How can a binder grip a surface where aromatic rings and exposed loop backbone lie among positively charged side chains? This site on the DUF5655 domain-containing protein of Salmonella enterica poses that problem: nonpolar surface is worth covering, but any polar group buried along with it needs a partner.

Target sequence: AVVENSPQHIIATGSVSNGKRHTRTQREQLSSASPALLSLYEQLKSYVLSLSDEVQFKELKLYDAFRLIRNFLCVAVYPVTDPHLRLWLKINPQHIQLEEGFSRDVTHIGHWGTGDVELIVRNEHDLDKAKLLIEKDRK

Starting sequence of the 85-residue helical minibinder: NEEDEEETEDLLSFLSAYGLSDIFKDIIKDYKKNPEKYRDLFDKFLDKMAELQEASGPGSNPSEMRKKAKKYFNEFLKEYEKIKQ

Folding the sequences together gives this model.
Amino acid sequence: AVVENSPQHIIATGSVSNGKRHTRTQREQLSSASPALLSLYEQLKSYVLSLSDEVQFKELKLYDAFRLIRNFLCVAVYPVTDPHLRLWLKINPQHIQLEEGFSRDVTHIGHWGTGDVELIVRNEHDLDKAKLLIEKDRK
Amino acid sequence: NEEDEEETEDLLSFLSAYGLSDIFKDIIKDYKKNPEKYRDLFDKFLDKMAELQEASGPGSNPSEMRKKAKKYFNEFLKEYEKIKQ
Repeated sequence: AVVENSPQHIIATGSVSNGKRHTRTQREQLSSASPALLSLYEQLKSYVLSLSDEVQFKELKLYDAFRLIRNFLCVAVYPVTDPHLRLWLKINPQHIQLEEGFSRDVTHIGHWGTGDVELIVRNEHDLDKAKLLIEKDRK
Repeated sequence: NEEDEEETEDLLSFLSAYGLSDIFKDIIKDYKKNPEKYRDLFDKFLDKMAELQEASGPGSNPSEMRKKAKKYFNEFLKEYEKIKQ
């Protein structure tokens, strides 16, 4: 547990922002996540790690990555206005049926990590749908 | 180091979607040779791209996101040229 870091808990200490707080690390985003969103993230992480003992999890500044030899799934947590997980999968978008509001082709939209399909996961139902695509990504 | 390479690869991939990666590749070479000279510049640029990524979720206008990406990249180039001198 790394929650001994008290300064992150004291947001109202006048030092507010040094102007703008635009870039938050994934660890900062997670610290702002509701219990429900954090639970969703941990369920995703536990699921992906369970796919193989060889899956490596890497914490990066702006997203987290799951790797075998190379990244096969990346995830970023967005906890504020519209709480969700954003996943990027290495799947050909032409090989799946894209679902408005859940999955989209981001081949020509700038994004973190590797992968041409972006998923928006807001709840456990979305996570169940994501698991099906994650299984397909492995195959 | 490996984290710096990961961040530059992420920025390169991001910019490739907007056709801006070729110029950025040359700048990455300078960064790798002297990370301390360019780190603040790259950190600020990463901040701008992270802001753009958050704004580019579902329902966003891809044309607007492309325009913002080009604007931020041009601002980055101006600062890079000042530092390179």

All structures here are computed, and each outcome is a judgment of the modelled interface, not a measurement. Every design is compared with the parent sequence, the best one so far. Replacements are always in the binder.

Problem: D10, in helix 1, hydrogen-bonds to target Y63 and lies against both that ring and target W112. What does D10A do?

Solution: Predicted affinity is higher, and D10A enters the parent sequence. Alanine keeps the contact with target W112, while binder F14 gains a backbone hydrogen bond with target H111. A methyl group probably suits this aromatic patch better than a carboxylate, which is costly to strip of water.

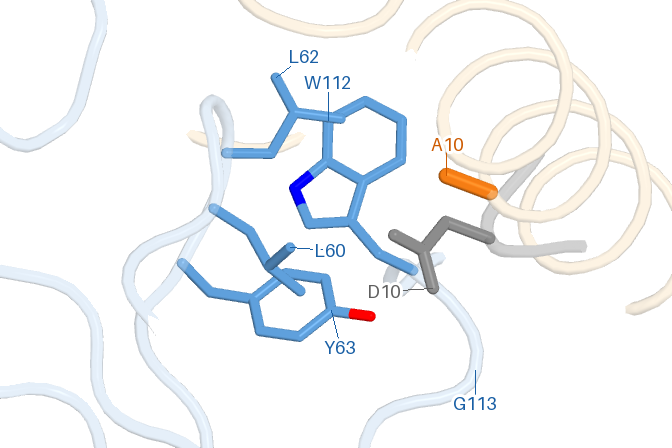
D10A with target Y63 and W112, the old side chain in gray, the new in orange and target residues in blue. Here and below, any dashes link polar atoms that lie close in one sampled model; the description keeps to bonds found in a majority of the models.

Problem: A17 in helix 1 touches target H108 and I109. In helix 3, F45 has no lasting partner and A50 meets target T23. How does A17G/F45L/A50S fare?

Solution: The modelled interaction gets weaker. G17 and S50 hydrogen-bond to target I109 and T23, respectively, but the binder shifts, losing A10's contact with target W112 and F14's bond to target H111. Those losses may outweigh the gains, though no single replacement can be blamed.

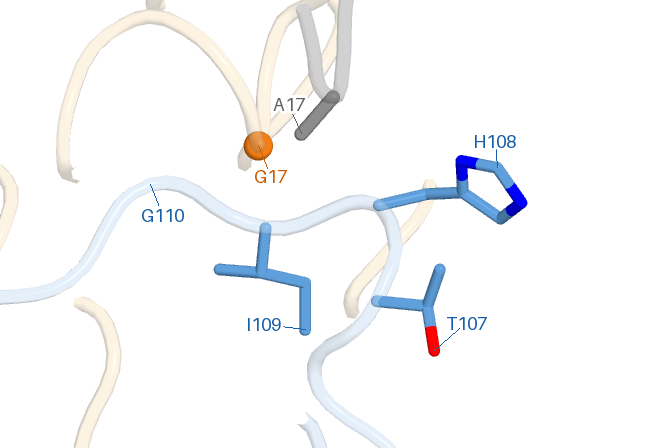
A17G near target H108 and I109.

Problem: What about A50S alone, at the contact with target T23?

Solution: Predicted affinity is about the same. Serine only grazes target T23, L62 and W112, so by itself it seems not to explain the previous result.

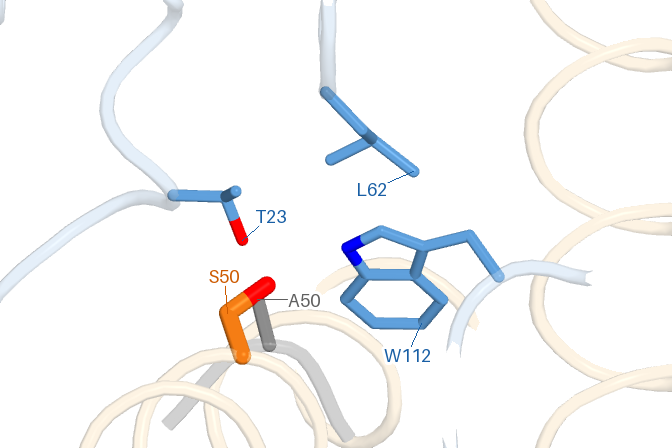
A50S among target T23, L62 and W112.

Problem: A10 touches target W112, and F14 covers target G110 to W112. Q53, in helix 3, hydrogen-bonds to target Y78 and R86, and loop residue G57 skims target R86 and R104. What follows from A10G/F14A/Q53S/G57V?

Solution: This is expected to be a much weaker binder, and it cannot be placed reliably. Shortening F14 and Q53 plausibly strips packing from target W112, but the other replacements may contribute.

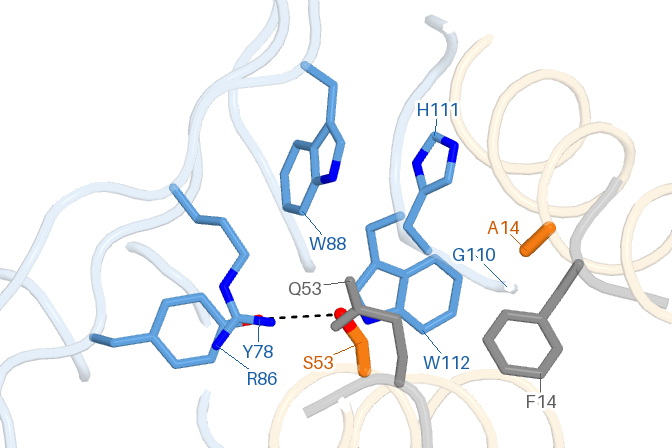
Q53S and F14A with target Y78, R86, H111 and W112.

Problem: D47 in helix 3 hydrogen-bonds to target T23, Q53 to target Y78, and loop residue P58 rests on target I120. What is the effect of D47Y/Q53Y/P58Q?

Solution: It is predicted to destabilize the complex greatly. Y53 bonds to target R86 and E118, but the binder moves, and the bonds to target T23, Y78 and H111 disappear. A ring at position 53 may be too bulky, although it is not tested alone.

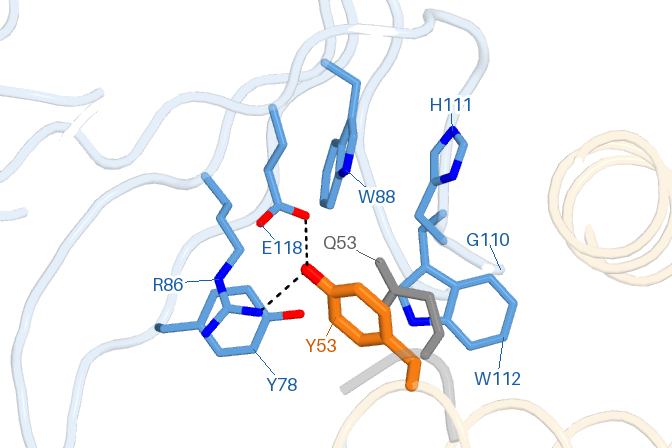
Q53Y with target Y78, R86, W112 and E118.

Problem: D47 and A50 contact target T23, while E54 leans on target Y78 and bonds through its backbone to target R86. How does D47A/A50S/E54A compare?

Solution: The modelled interaction hardly changes. The bonds to target T23 go, but A54 keeps the backbone bond. New contacts from binder L11 and Q53 to target W112 may compensate.

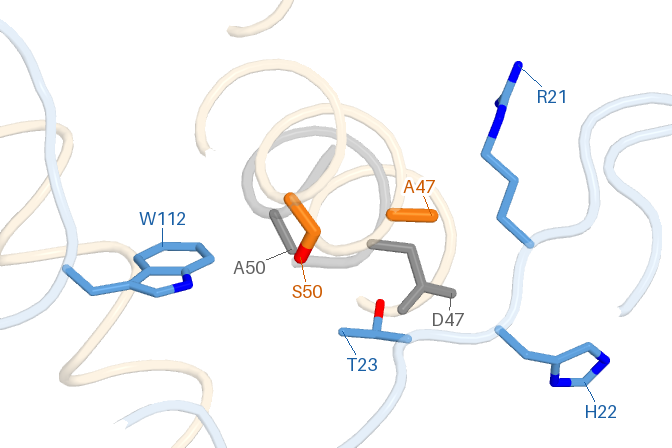
D47A and A50S near target R21, T23 and W112.

Problem: E7 in helix 1 forms a salt bridge with target K61. A10 touches target W112, L11 brushes it, and G57 skims target R86 and R104. What does E7R/A10Y/L11F/G57H do?

Solution: Predicted affinity is far lower, with no dependable binding arrangement. Repulsion from target K61 and crowding around target W112 are both possible causes.

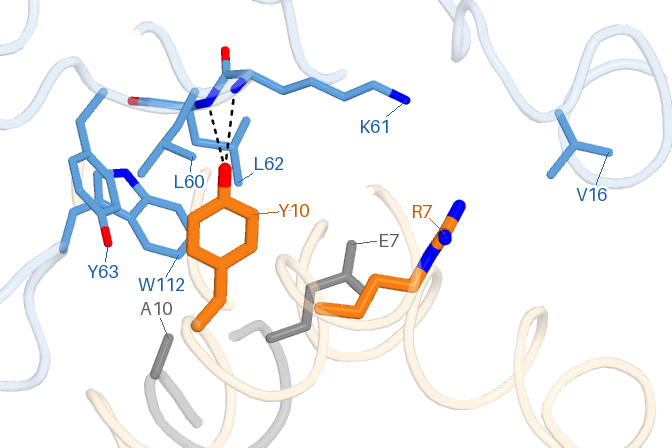
A10Y and E7R with target K61, Y63 and W112.

Problem: E7 pairs with target K61, A17 meets target H108 and I109, E54 meets target Y78, and loop residue S60 grazes target R104. What comes of E7R/A17Q/E54D/S60N?

Solution: The set is expected to hurt badly. Q17 lies along target I109 to H111, but the salt bridge and F14's bond to target H111 vanish, and D54 scarcely reaches target Y78. Several losses may add up.

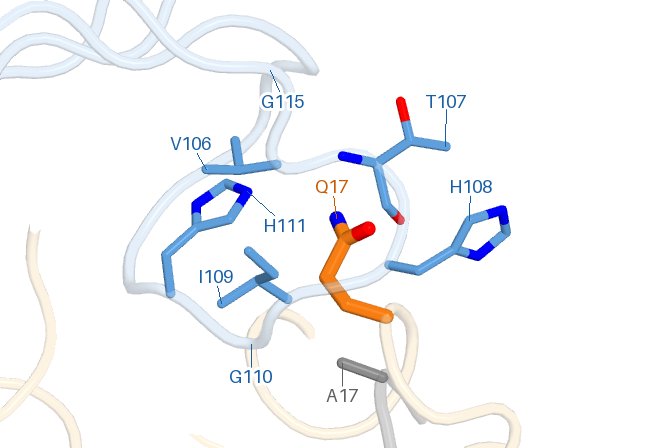
A17Q beside target I109, G110 and H111.

Problem: K78, in helix 4, has no consistent contact with the target. Does K78E matter?

Solution: Predicted affinity stays level. Glutamate finds no partner either, presumably because this position lies away from the interface.

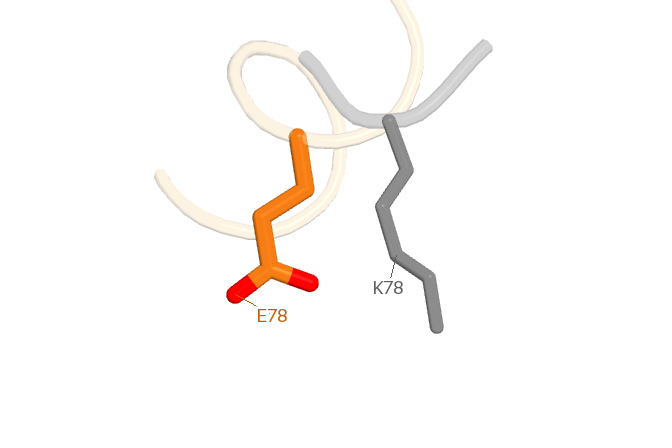
K78E, with no target residue near enough to draw.

Problem: In helix 1, E6 pairs with target K58, S13 skims target H111 to G113, and A17 touches target H108 and I109. K48, in helix 3, lacks a regular partner. How does E6D/S13N/A17G/K48Q fare?

Solution: It is expected to be a stronger binder and becomes the parent sequence. D6, N13 and G17 hydrogen-bond to the backbone of target K61, W112 and I109, respectively. Binder Q53 gains contacts with target W88 and W112, and binder D40 pairs with target K20. Satisfying exposed loop backbone may explain the gain, which belongs to the whole set.

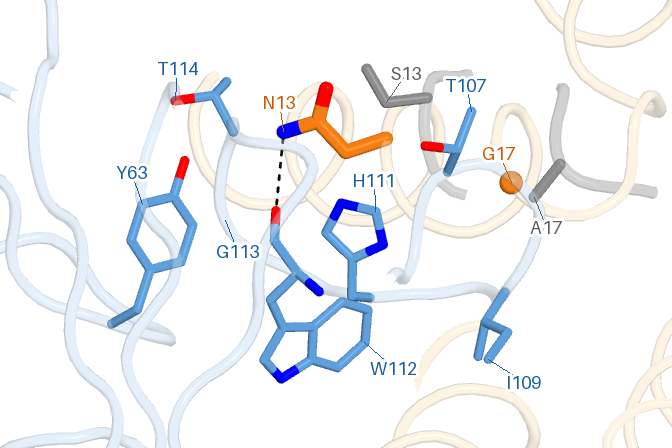
S13N and A17G with target I109 and W112.

Problem: N13 bonds to target W112, D47 contacts target R21 and T23, and P58 rests on target I120. What does N13L/D47Y/P58R do?

Solution: The modelled interaction gets stronger, making this the parent sequence. L13 lies on target G113 and T114. Y47 spreads over target G14, R21 and H22, with its backbone bonded to target T23. The added packing may outweigh R58's unfavorable proximity to target R86 and the lost bonds to target G110 and H111.

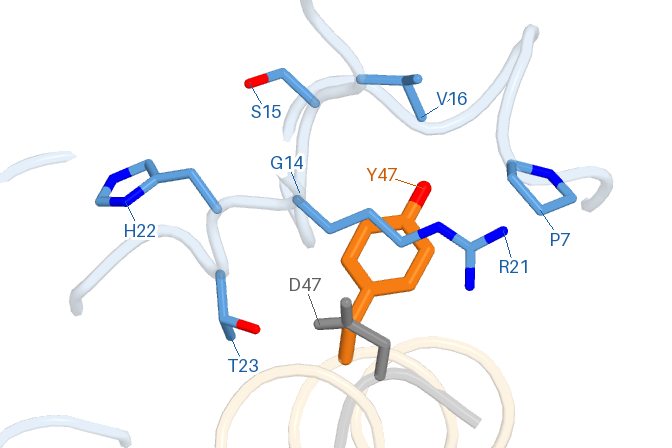
D47Y with target G14, R21, H22 and T23.

Problem: L13 covers target G113 and T114. What happens with L13Y?

Solution: Predicted affinity is lower. Tyrosine retains only target T114, suggesting that its long, rigid side chain fits this loop less well.

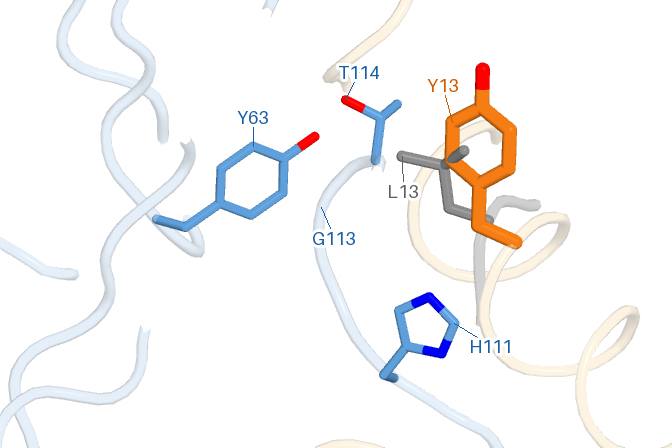
L13Y near target G113 and T114.

Problem: A10 sits against target L62 and W112. A50 and E51 graze target T13, and E54 touches target T13 and Y78. How does A10I/A50M/E51D/E54A compare?

Solution: It is predicted to destabilize the complex severely, leaving no trustworthy contacts to inspect. Since E54A was tolerated in another combination, extra bulk at position 10 or 50 is a reasonable suspect.

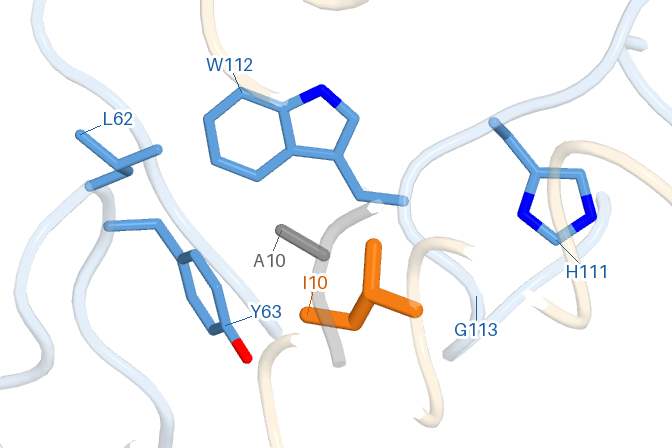
A10I with target L62, Y63 and W112.

Problem: L13 touches target G113 and T114, F45 has no lasting partner, and E54 meets target T13 and Y78. What follows from L13N/F45L/E54A?

Solution: Little change in binding is expected. N13 hydrogen-bonds to target Y63 and W112, and A54 still contacts target Y78 and R86. Polar bonds seem to stand in for lost packing.

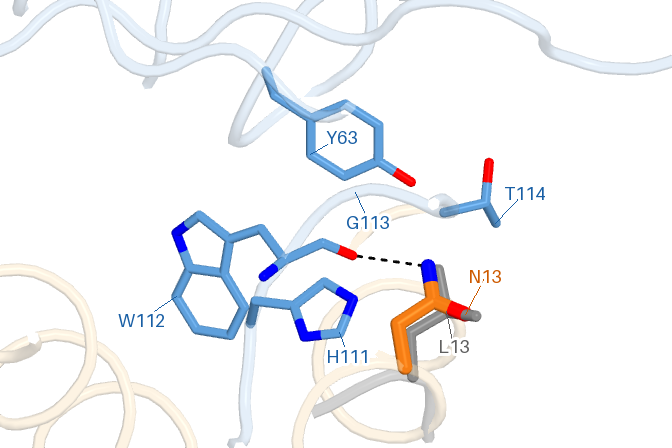
L13N with target Y63 and W112.

Problem: What does L13N alone do to the parent sequence, whose leucine lies on target G113 and T114?

Solution: Predicted affinity is essentially unchanged, and leucine stays. N13 bonds to the backbone of target W112, and binder F14 and Y18 regain bonds to target H111 and G110. The earlier gain from N13L/D47Y/P58R therefore probably owes more to its other replacements.

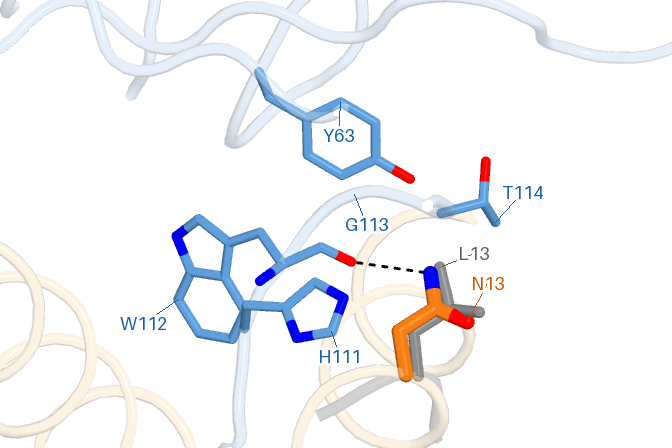
L13N beside target W112, G113 and T114.

Problem: E51 brushes target T13, E54 touches target T13 and Y78, and loop residue S56 bonds to target R86 and R104. How does E51R/E54D/S56T fare?

Solution: The modelled interaction is about as strong as before. R51 reaches target I11 and D54 adds a salt bridge with target R86, while T56 bonds only to target R104. Gains and losses may cancel.

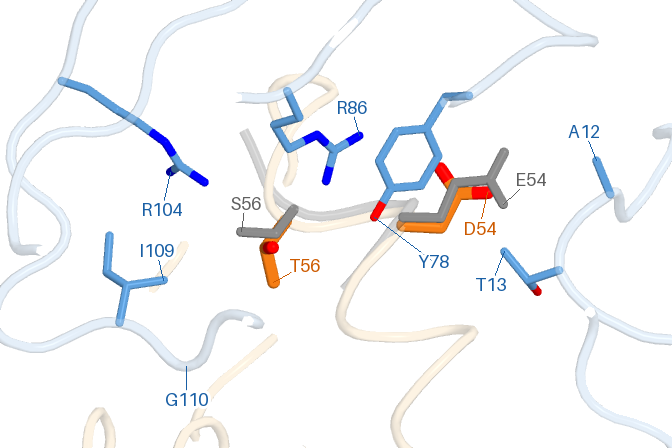
E54D and S56T with target Y78, R86 and R104.

Problem: E7 pairs with target K61, Y47 covers target G14, R21 and H22, and A50 skims target T23. What is the effect of E7W/Y47S/A50S?

Solution: It is expected neither to help nor to hurt. S47 keeps only the backbone bond to target T23, and S50 makes little contact. W7 settles on target K61 and L62, perhaps offsetting the lost tyrosine and salt bridge.

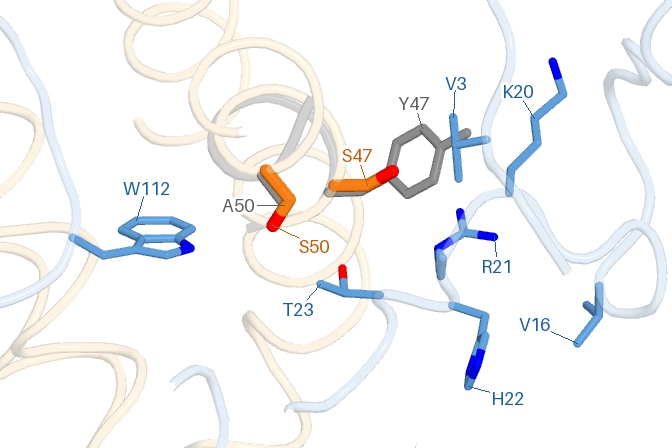
Y47S and A50S near target R21, H22 and T23.

Problem: L11 brushes target W112, G17 bonds backbone to backbone with target I109, and A55 in helix 3 has no regular partner. What does L11F/G17N/A55G do?

Solution: Predicted affinity falls sharply, and the binder's placement is uncertain. Larger residues at 11 or 17 may obstruct a close approach, and glycine may loosen helix 3.

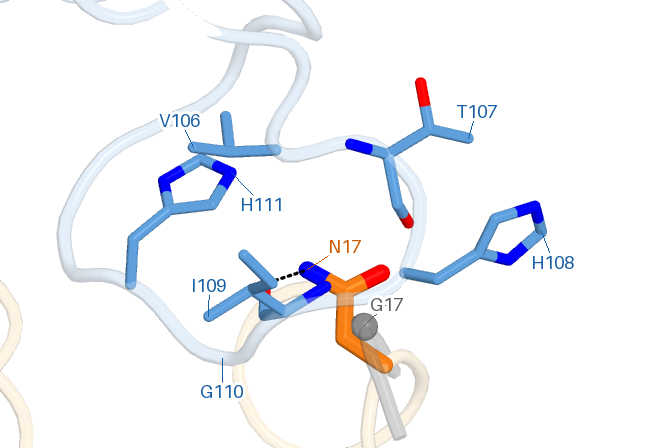
G17N near target H108, I109 and G110.

Problem: E3 in helix 1 grazes target K61, L46 in helix 3 spans target T23 and L62, and Q53 contacts target R86, W88 and W112. How does E3L/L46T/Q53H compare?

Solution: The modelled interaction gets much weaker. L3 has no partner and T46 loses target L62, yet H53 adds hydrogen bonds to target Y78 and W112. The contacts do not readily explain so large a drop.

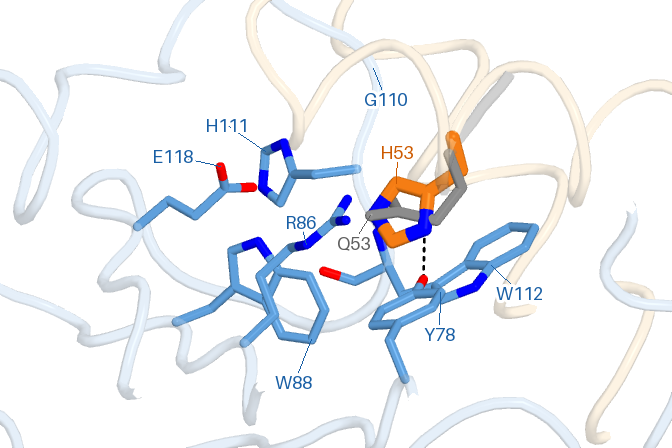
Q53H with target Y78, W88 and W112.

The best design overall carries E6D/D10A/S13L/A17G/D47Y/K48Q/P58R, and its predicted affinity is far higher than that of the starting binder.

Final sequence: NEEDEDETEALLLFLSGYGLSDIFKDIIKDYKKNPEKYRDLFDKFLYQMAELQEASGRGSNPSEMRKKAKKYFNEFLKEYEKIKQ

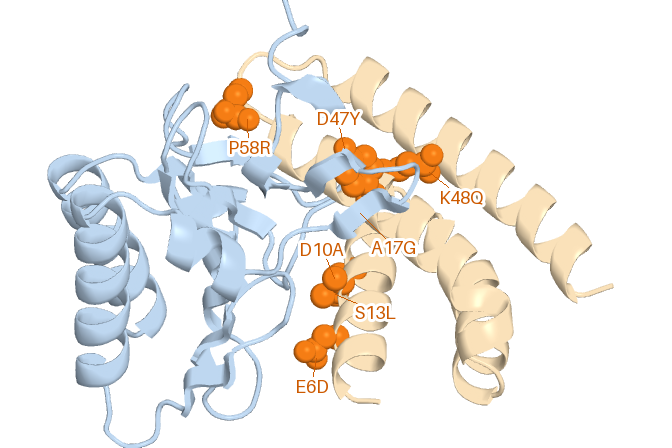
The final complex, with the target pale blue, the binder pale orange and side chains that differ from the start as orange spheres.

The predictions favor a binder that closes helices 1 and 3 around the target loop from I109 to T114, especially W112. On helix 1, that means a small nonpolar residue at 10, aromatic rings at 14 and 18, and glycine at 17, whose backbone bonds to target I109. Position 13 accepts leucine for packing or asparagine for hydrogen bonding, but tyrosine is less suitable. Acidic residues at 6 and 7 engage target K61.

On helix 3, the favored design has leucine at 46, tyrosine at 47 and glutamine at 53, against target W88 and W112, although none is tested alone. Positions 47 and 54 tolerate smaller residues in some combinations, perhaps because their backbones can still bond to target T23 and R86.

The predictions disfavor combinations that enlarge positions 10, 11 or 17, put arginine at 7 near target K61, or replace binder F14 or Q53. They favor a close fit with partners for the target's exposed backbone, and extra contacts alone do not guarantee higher predicted affinity.